User: Which surface of the target, a co-chaperone DjlA N-terminal domain-containing protein from Alteromonadales, does this 70-residue minibinder cover?

Target: MILARLRRLLSSEQDSGIKQSEVDARLACAALLLEVSRSDGSQSPEEKAAIWHLLEEGFSLSERELRLLFDQALEVSEEASDLFAFTSVAKKNLSQAQKIALIQGLWRVAYADGDLDPQEEGVIRKVADLLYVSHGDYIQAKLAAQPAQ

Starting binder: SRREREEVLRDLKQLAGRLYRMIREGQGTPQIRALLRRAWELFERLLSGDEAAIEQGRRAYEAAQRILAQ

The two are predicted to dock like this:
């Protein structure tokens, strides 16, 4: 219900060229990013800020589109913690390069508050496995996501 | 009011982005992280329609700008 409402707003108002598959991919990526931040029992402002900037960078969305996407992804993530369903949408709609970029984004969220939590790492590994991201690409994505010292 | 909310939302989003990039670049002191937490929390309240956060957001933005200017 909420996903369909967001899809209508995004596809009809601001980006008339956007396809339904891109709307689905955006929602799935946002939901997966939020799922990592939820895995340790709370979402820090640092993690939410990381998710916001990843979505802004990754999808070239206007501020209004980002606000709608972020609100909807938060609600979907809270109502249905369905990692398999979100990952299935991402698998269907993302290229291999985009899947690897998503894994890197998940790692950036996990690093956002300065501590790497085993629960967060476990979620990222499961998503990478479900997306068939190779071990080598998984490791490179993790290294690329580390913040500067 | 509606225009004021949009202006504060934009300012807080810009501030949060700057603070997040500082953290990514190794400048994530406890003070910088506290500023990000406050800016983000007010940003979320405004996104949800909490107009009481408009004045708090404006004050937080101005205080953070003074700190970052040092």

Expert: Two binder helices lie across the target's helical stretch from Pro45 to Glu56, reaching its Arg67 on one side and its Arg108, Ala112 and C-terminal tail on the other. All structures and binding outcomes here are computed predictions, not measurements.

User: Each round mutates the best design so far and is compared with it. Sum up the predicted binding consequence of Lys13 to Tyr with Glu41 to Ile.

Expert: Improvement. On the first helix, Lys13 forms a salt bridge with the target's Glu56. Tyrosine hydrogen-bonds to that residue and packs against it, Trp52 and His53. On the second helix, Ile41 reaches the target's Pro45, where glutamate makes no steady contact. The added packing probably helps, though neither mutation can be credited alone. Both carry forward.

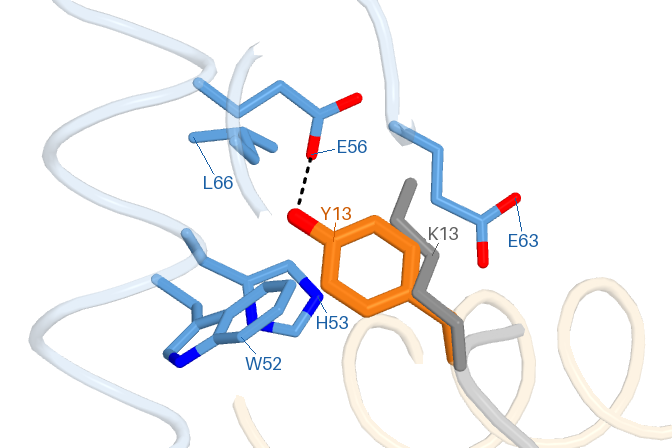
Lys13 to Tyr near the target's Trp52, His53 and Glu56, with the old side chain gray, the new one orange and target residues blue. Each close-up shows one of several predicted models, with close polar atoms joined by dashes; the text follows the consensus of the predictions, so the two can differ.

User: Would the binder bind better or worse after Tyr13 to Ser and Tyr20 to Trp?

Expert: Far worse, the prediction says. Serine hydrogen-bonds to the target's Trp52 but gives up the ring's packing. Trp20, further along the first helix, keeps the target's Ala50 and adds His53, which apparently cannot compensate.

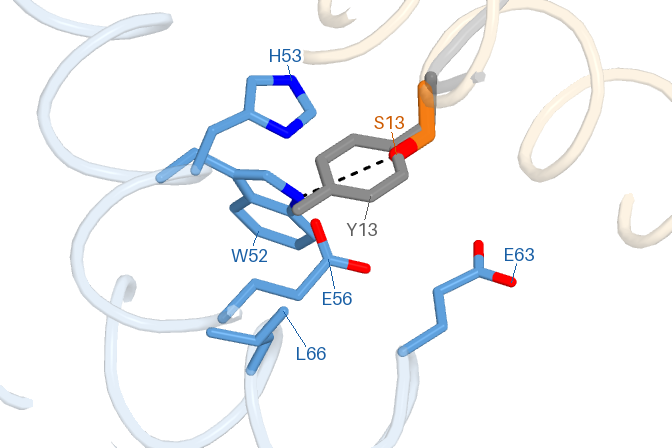
Tyr13 to Ser beside the target's Trp52, His53 and Glu56.

User: Suppose Leu9 to Val and Phe43 to Ile were introduced. What would happen to binding?

Expert: Probably little change. Position 9 only grazes the target either way. Ile43 loses phenylalanine's packing on the target's Trp52, while the binder's Tyr13 trades the target's His53 and Glu56 for Glu63. Gains and losses may cancel, and neither mutation is kept.

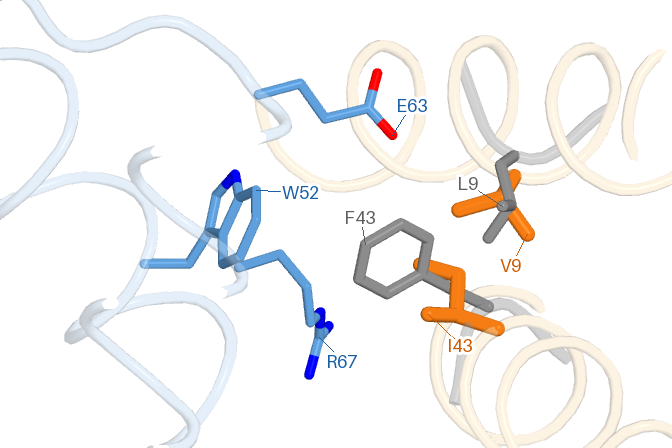
Phe43 to Ile and Leu9 to Val, with the target's Trp52, Glu63 and Arg67.

User: Describe the predicted consequence of Ala16 to Lys with Glu44 to Arg.

Expert: A steep decline, with no reliable binding pose. Glu44 pairs with the target's Lys48, so arginine plausibly turns attraction into repulsion. Lysine may also crowd the target's His53, which Ala16 just brushes.

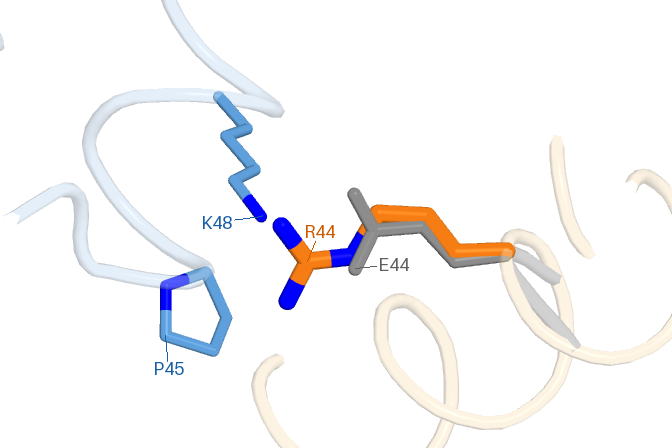
Glu44 to Arg, overlaid on the earlier design's pose, near the target's Pro45 and Lys48.

User: Better or worse after Gly28 to Leu and Glu44 to His?

Expert: Much worse in the model, which cannot place the binder confidently. Histidine lacks the negative charge that suits the target's Lys48. Gly28 has no steady target contact, but replacing a loop glycine could strain the binder's turn.

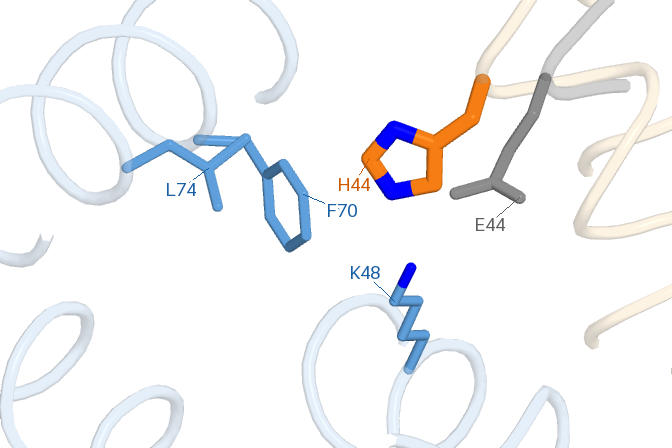
Gly28 aside, the view shows Glu44 to His with the target's Lys48, Phe70 and Leu74.

User: Suppose Ile23 became Leu. What then?

Expert: Binding would likely weaken. Ile23 skims the target's Pro147, and leucine skims Glu46 and Ala112 as well. Such faint contacts don't explain the loss.

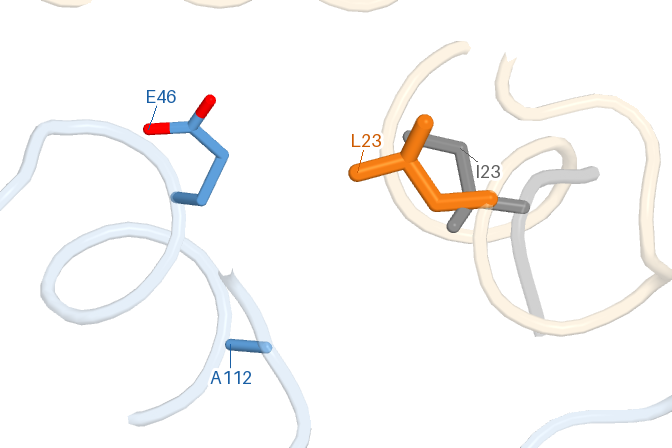
Ile23 to Leu near the target's Glu46 and Ala112.

User: What is the expected effect of Arg37 to Ile, in brief?

Expert: A large decline, leaving no trustworthy pose. From the second helix, Arg37 packs on the target's Pro45 and Glu46 and forms a salt bridge with the latter. Isoleucine is shorter and uncharged, so this lone mutation suggests that reach and positive charge matter here.

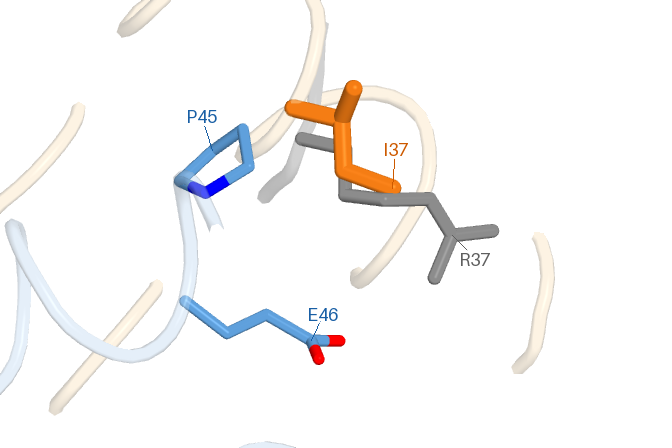
Arg37 to Ile beside the target's Pro45 and Glu46.

User: Would Tyr13 to Leu with Ile23 to Arg bind better or worse?

Expert: Worse, by prediction. Leucine packs on the target's Trp52 and Glu63 but loses His53 and Glu56. Arg23 gains a hydrogen bond to the backbone of the target's Ala112, yet the binder's Arg33 loses its own, so that looks like a mere exchange.

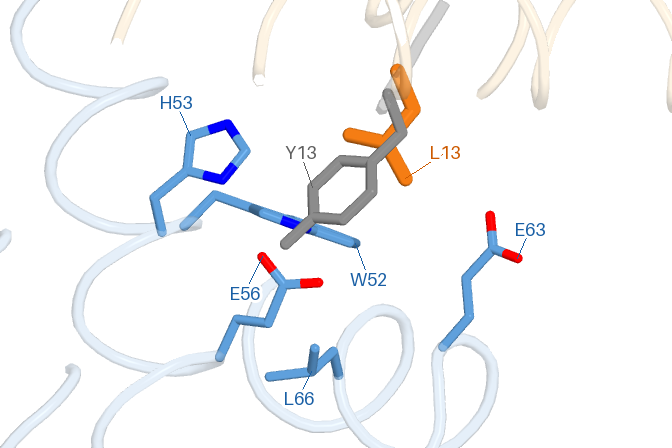
Tyr13 to Leu among the target's Trp52, His53, Glu56 and Glu63.

User: If Glu6 to Asn were introduced, what would happen?

Expert: Binding would probably weaken. Glu6, early in the first helix, lightly touches the target's Arg67, while asparagine makes no lasting contact. Even a loose attraction between opposite charges may be useful.

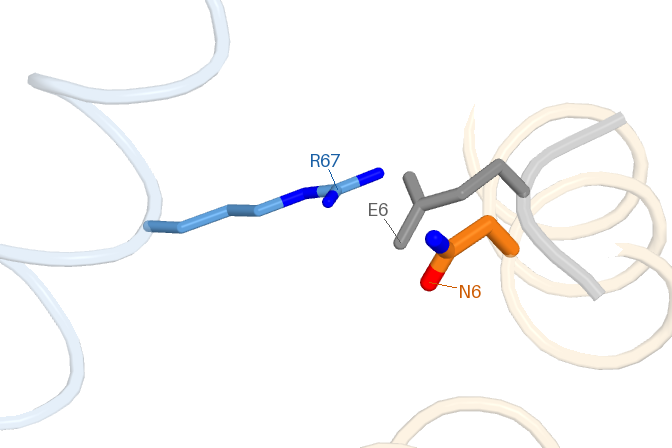
Glu6 to Asn near the target's Arg67.

User: Sum up the prediction for Tyr20 to Glu with Leu35 to Met.

Expert: A sharp decline, without a dependable pose. Tyr20 rests on the target's Ala50, a nonpolar spot where burying a charge is probably costly. Leu35 has no steady target contact, though its replacement could affect the binder's fold.

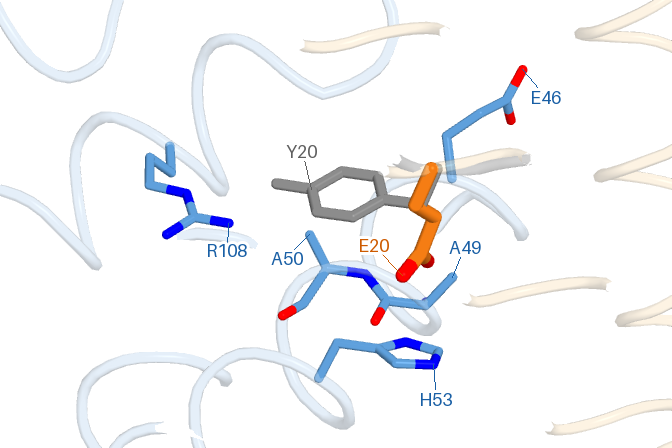
Tyr20 to Glu, overlaid on the earlier design's pose, near the target's Ala49, Ala50, His53 and Arg108.

User: Better or worse with Arg24 to Asn and Arg37 to Leu?

Expert: Far worse, the model suggests, and no convincing pose emerges. Arg24 packs on the target's Arg108 despite their like charges and hydrogen-bonds to the tail's backbone at Ala145 and Ala148. Asparagine may be too short to stand in, and Leu37 cannot form the salt bridge to the target's Glu46.

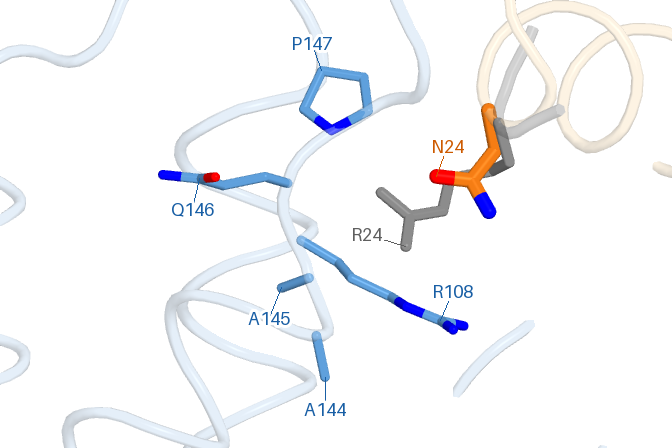
Arg24 to Asn with the target's Arg108 and Ala144 through Pro147.

User: Suppose the mutations were Tyr20 to His and Glu25 to Trp.

Expert: Binding would likely weaken greatly. His20 keeps the target's Ala50 and adds His53, while position 25 only grazes the target's Ala148 either way. The contacts don't explain the drop, though histidine's greater polarity might contribute.

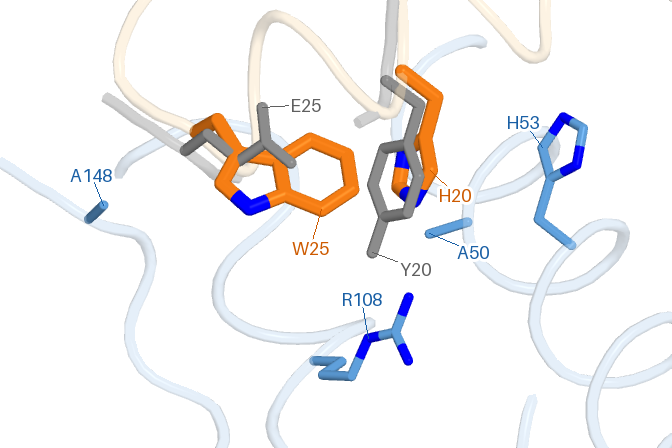
Tyr20 to His and Glu25 to Trp, with the target's Ala50, His53, Arg108 and Ala148.

User: Describe the predicted consequence of Tyr13 to Ala with Arg24 to Lys.

Expert: A large decline. Of tyrosine's target partners, alanine retains only Trp52. Lys24 preserves the charge but leaves the target's Arg108 and tail, merely brushing His53 and Glu57. Either loss could be responsible.

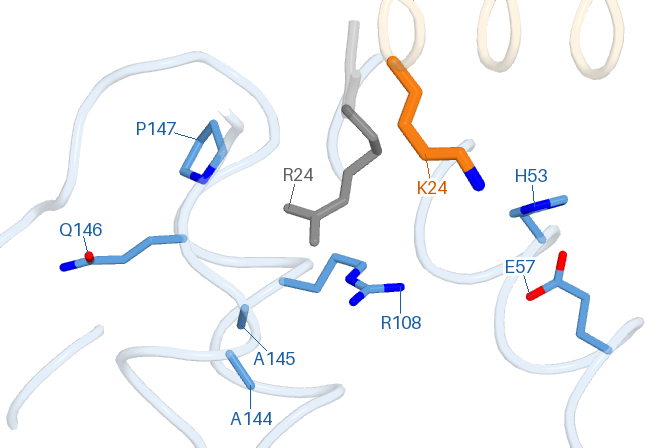
Arg24 to Lys with the target's His53, Glu57, Arg108 and Ala145.

User: Would binding be better or worse after Ile23 to Met and Arg24 to Met?

Expert: Much worse, computationally, with no credible pose. Ile23 has little contact to lose. Methionine at 24 is long but lacks arginine's hydrogen-bonding tip, which may be what holds the target's tail.

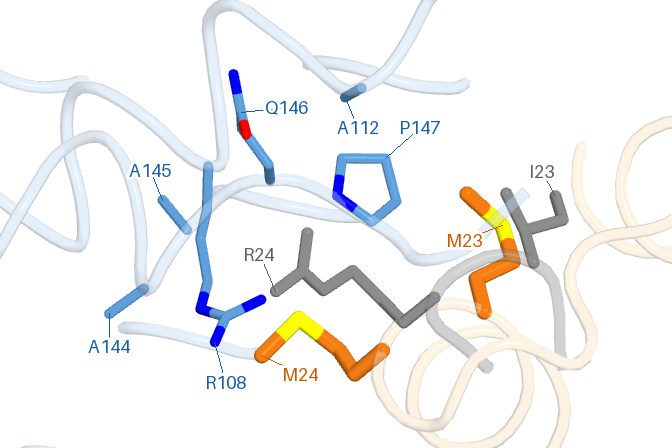
Arg24 to Met and Ile23 to Met near the target's Arg108, Ala112 and Ala144 through Pro147.

User: What would happen if Tyr20 became Asn?

Expert: Binding would probably fall sharply, and the pose becomes uncertain. This lone mutation suggests that a small polar side chain cannot replace the ring's packing on the target's Ala50.

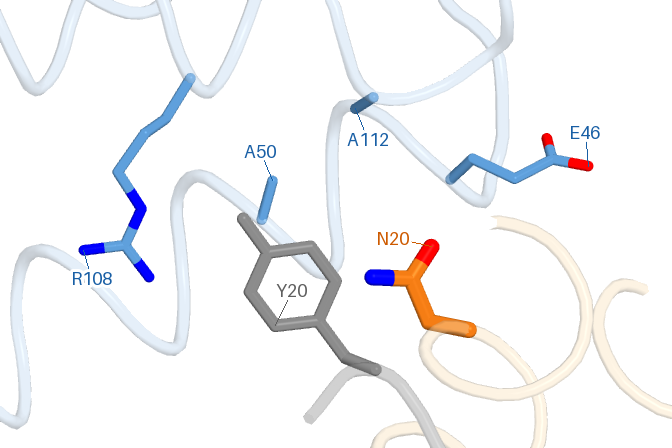
Tyr20 to Asn near the target's Glu46, Ala50, Arg108 and Ala112.

User: What is predicted for Leu9 to Ile?

Expert: Improvement. Leucine brushes the target's Glu63 and Arg67, whereas isoleucine has no steady contact. The binder's Tyr13 gains packing on Glu63, but it also does so with Val9, so the contacts leave the benefit unexplained. Ile9 carries forward.

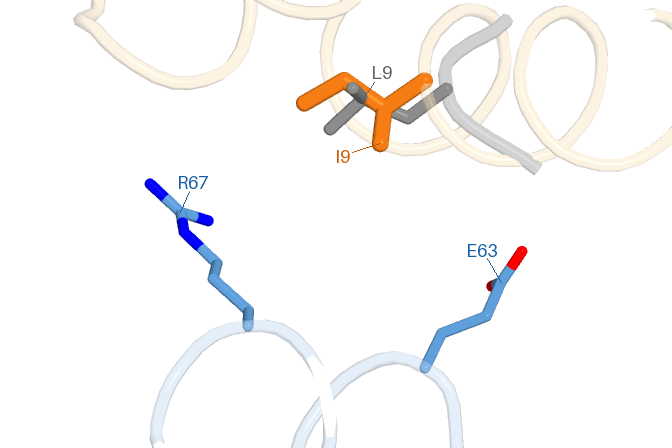
Leu9 to Ile near the target's Glu63 and Arg67.

User: Better or worse after Tyr20 to Ile and Glu25 to Ala?

Expert: Better, according to the prediction. Tyr20 at this stage packs on the target's Ala50 and hydrogen-bonds to Arg108, while isoleucine packs on Ala49 and His53 instead. The binder's Trp40 also gains that histidine. Position 25 still only skims the target's Ala148. A compact hydrophobic residue at 20 may seat the helices better, though Ala25 could contribute. Both are kept.

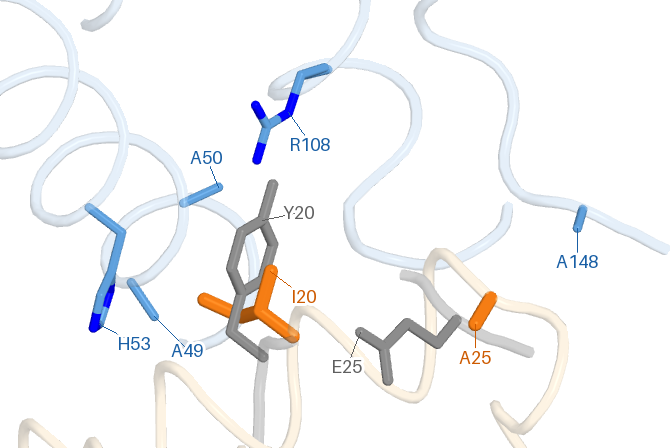
Tyr20 to Ile and Glu25 to Ala, with the target's Ala49, Ala50, His53, Arg108 and Ala148.

User: Which design is best overall, and what does this target want?

Expert: The design carrying Ile9, Tyr13, Ile20, Ala25 and Ile41 has a confidently modelled interface and is predicted to bind far better than the start.

Final binder: SRREREEVIRDLYQLAGRLIRMIRAGQGTPQIRALLRRAWILFERLLSGDEAAIEQGRRAYEAAQRILAQ

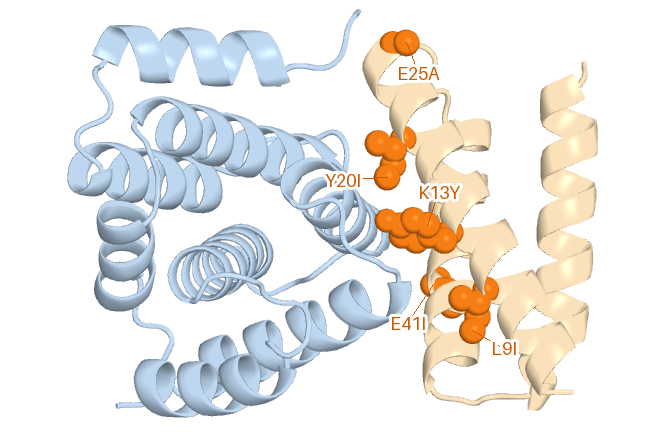
The final complex, with the target pale blue, the binder pale orange and side chains that differ from the start as orange spheres.

The predictions favor hydrophobic coverage of the target's helix from Pro45 to Glu56. The binder supplies Tyr13, whose ring and hydroxyl suit the target's Trp52, His53 and Glu56, and a compact, nonpolar Ile20. Its Trp40, never mutated, spans the middle, supported by Leu36, Ile41, Phe43 and Leu47.

Around that patch, they favor binder Arg37 against target Glu46, binder Glu44 against target Lys48, an acidic position 6 toward target Arg67, and binder Arg24 bonding to the tail's backbone. They argue against shrinking position 13, putting polar residues at 20, or replacing those charged residues, although the evidence for 13, 24 and 44 comes only from paired mutations.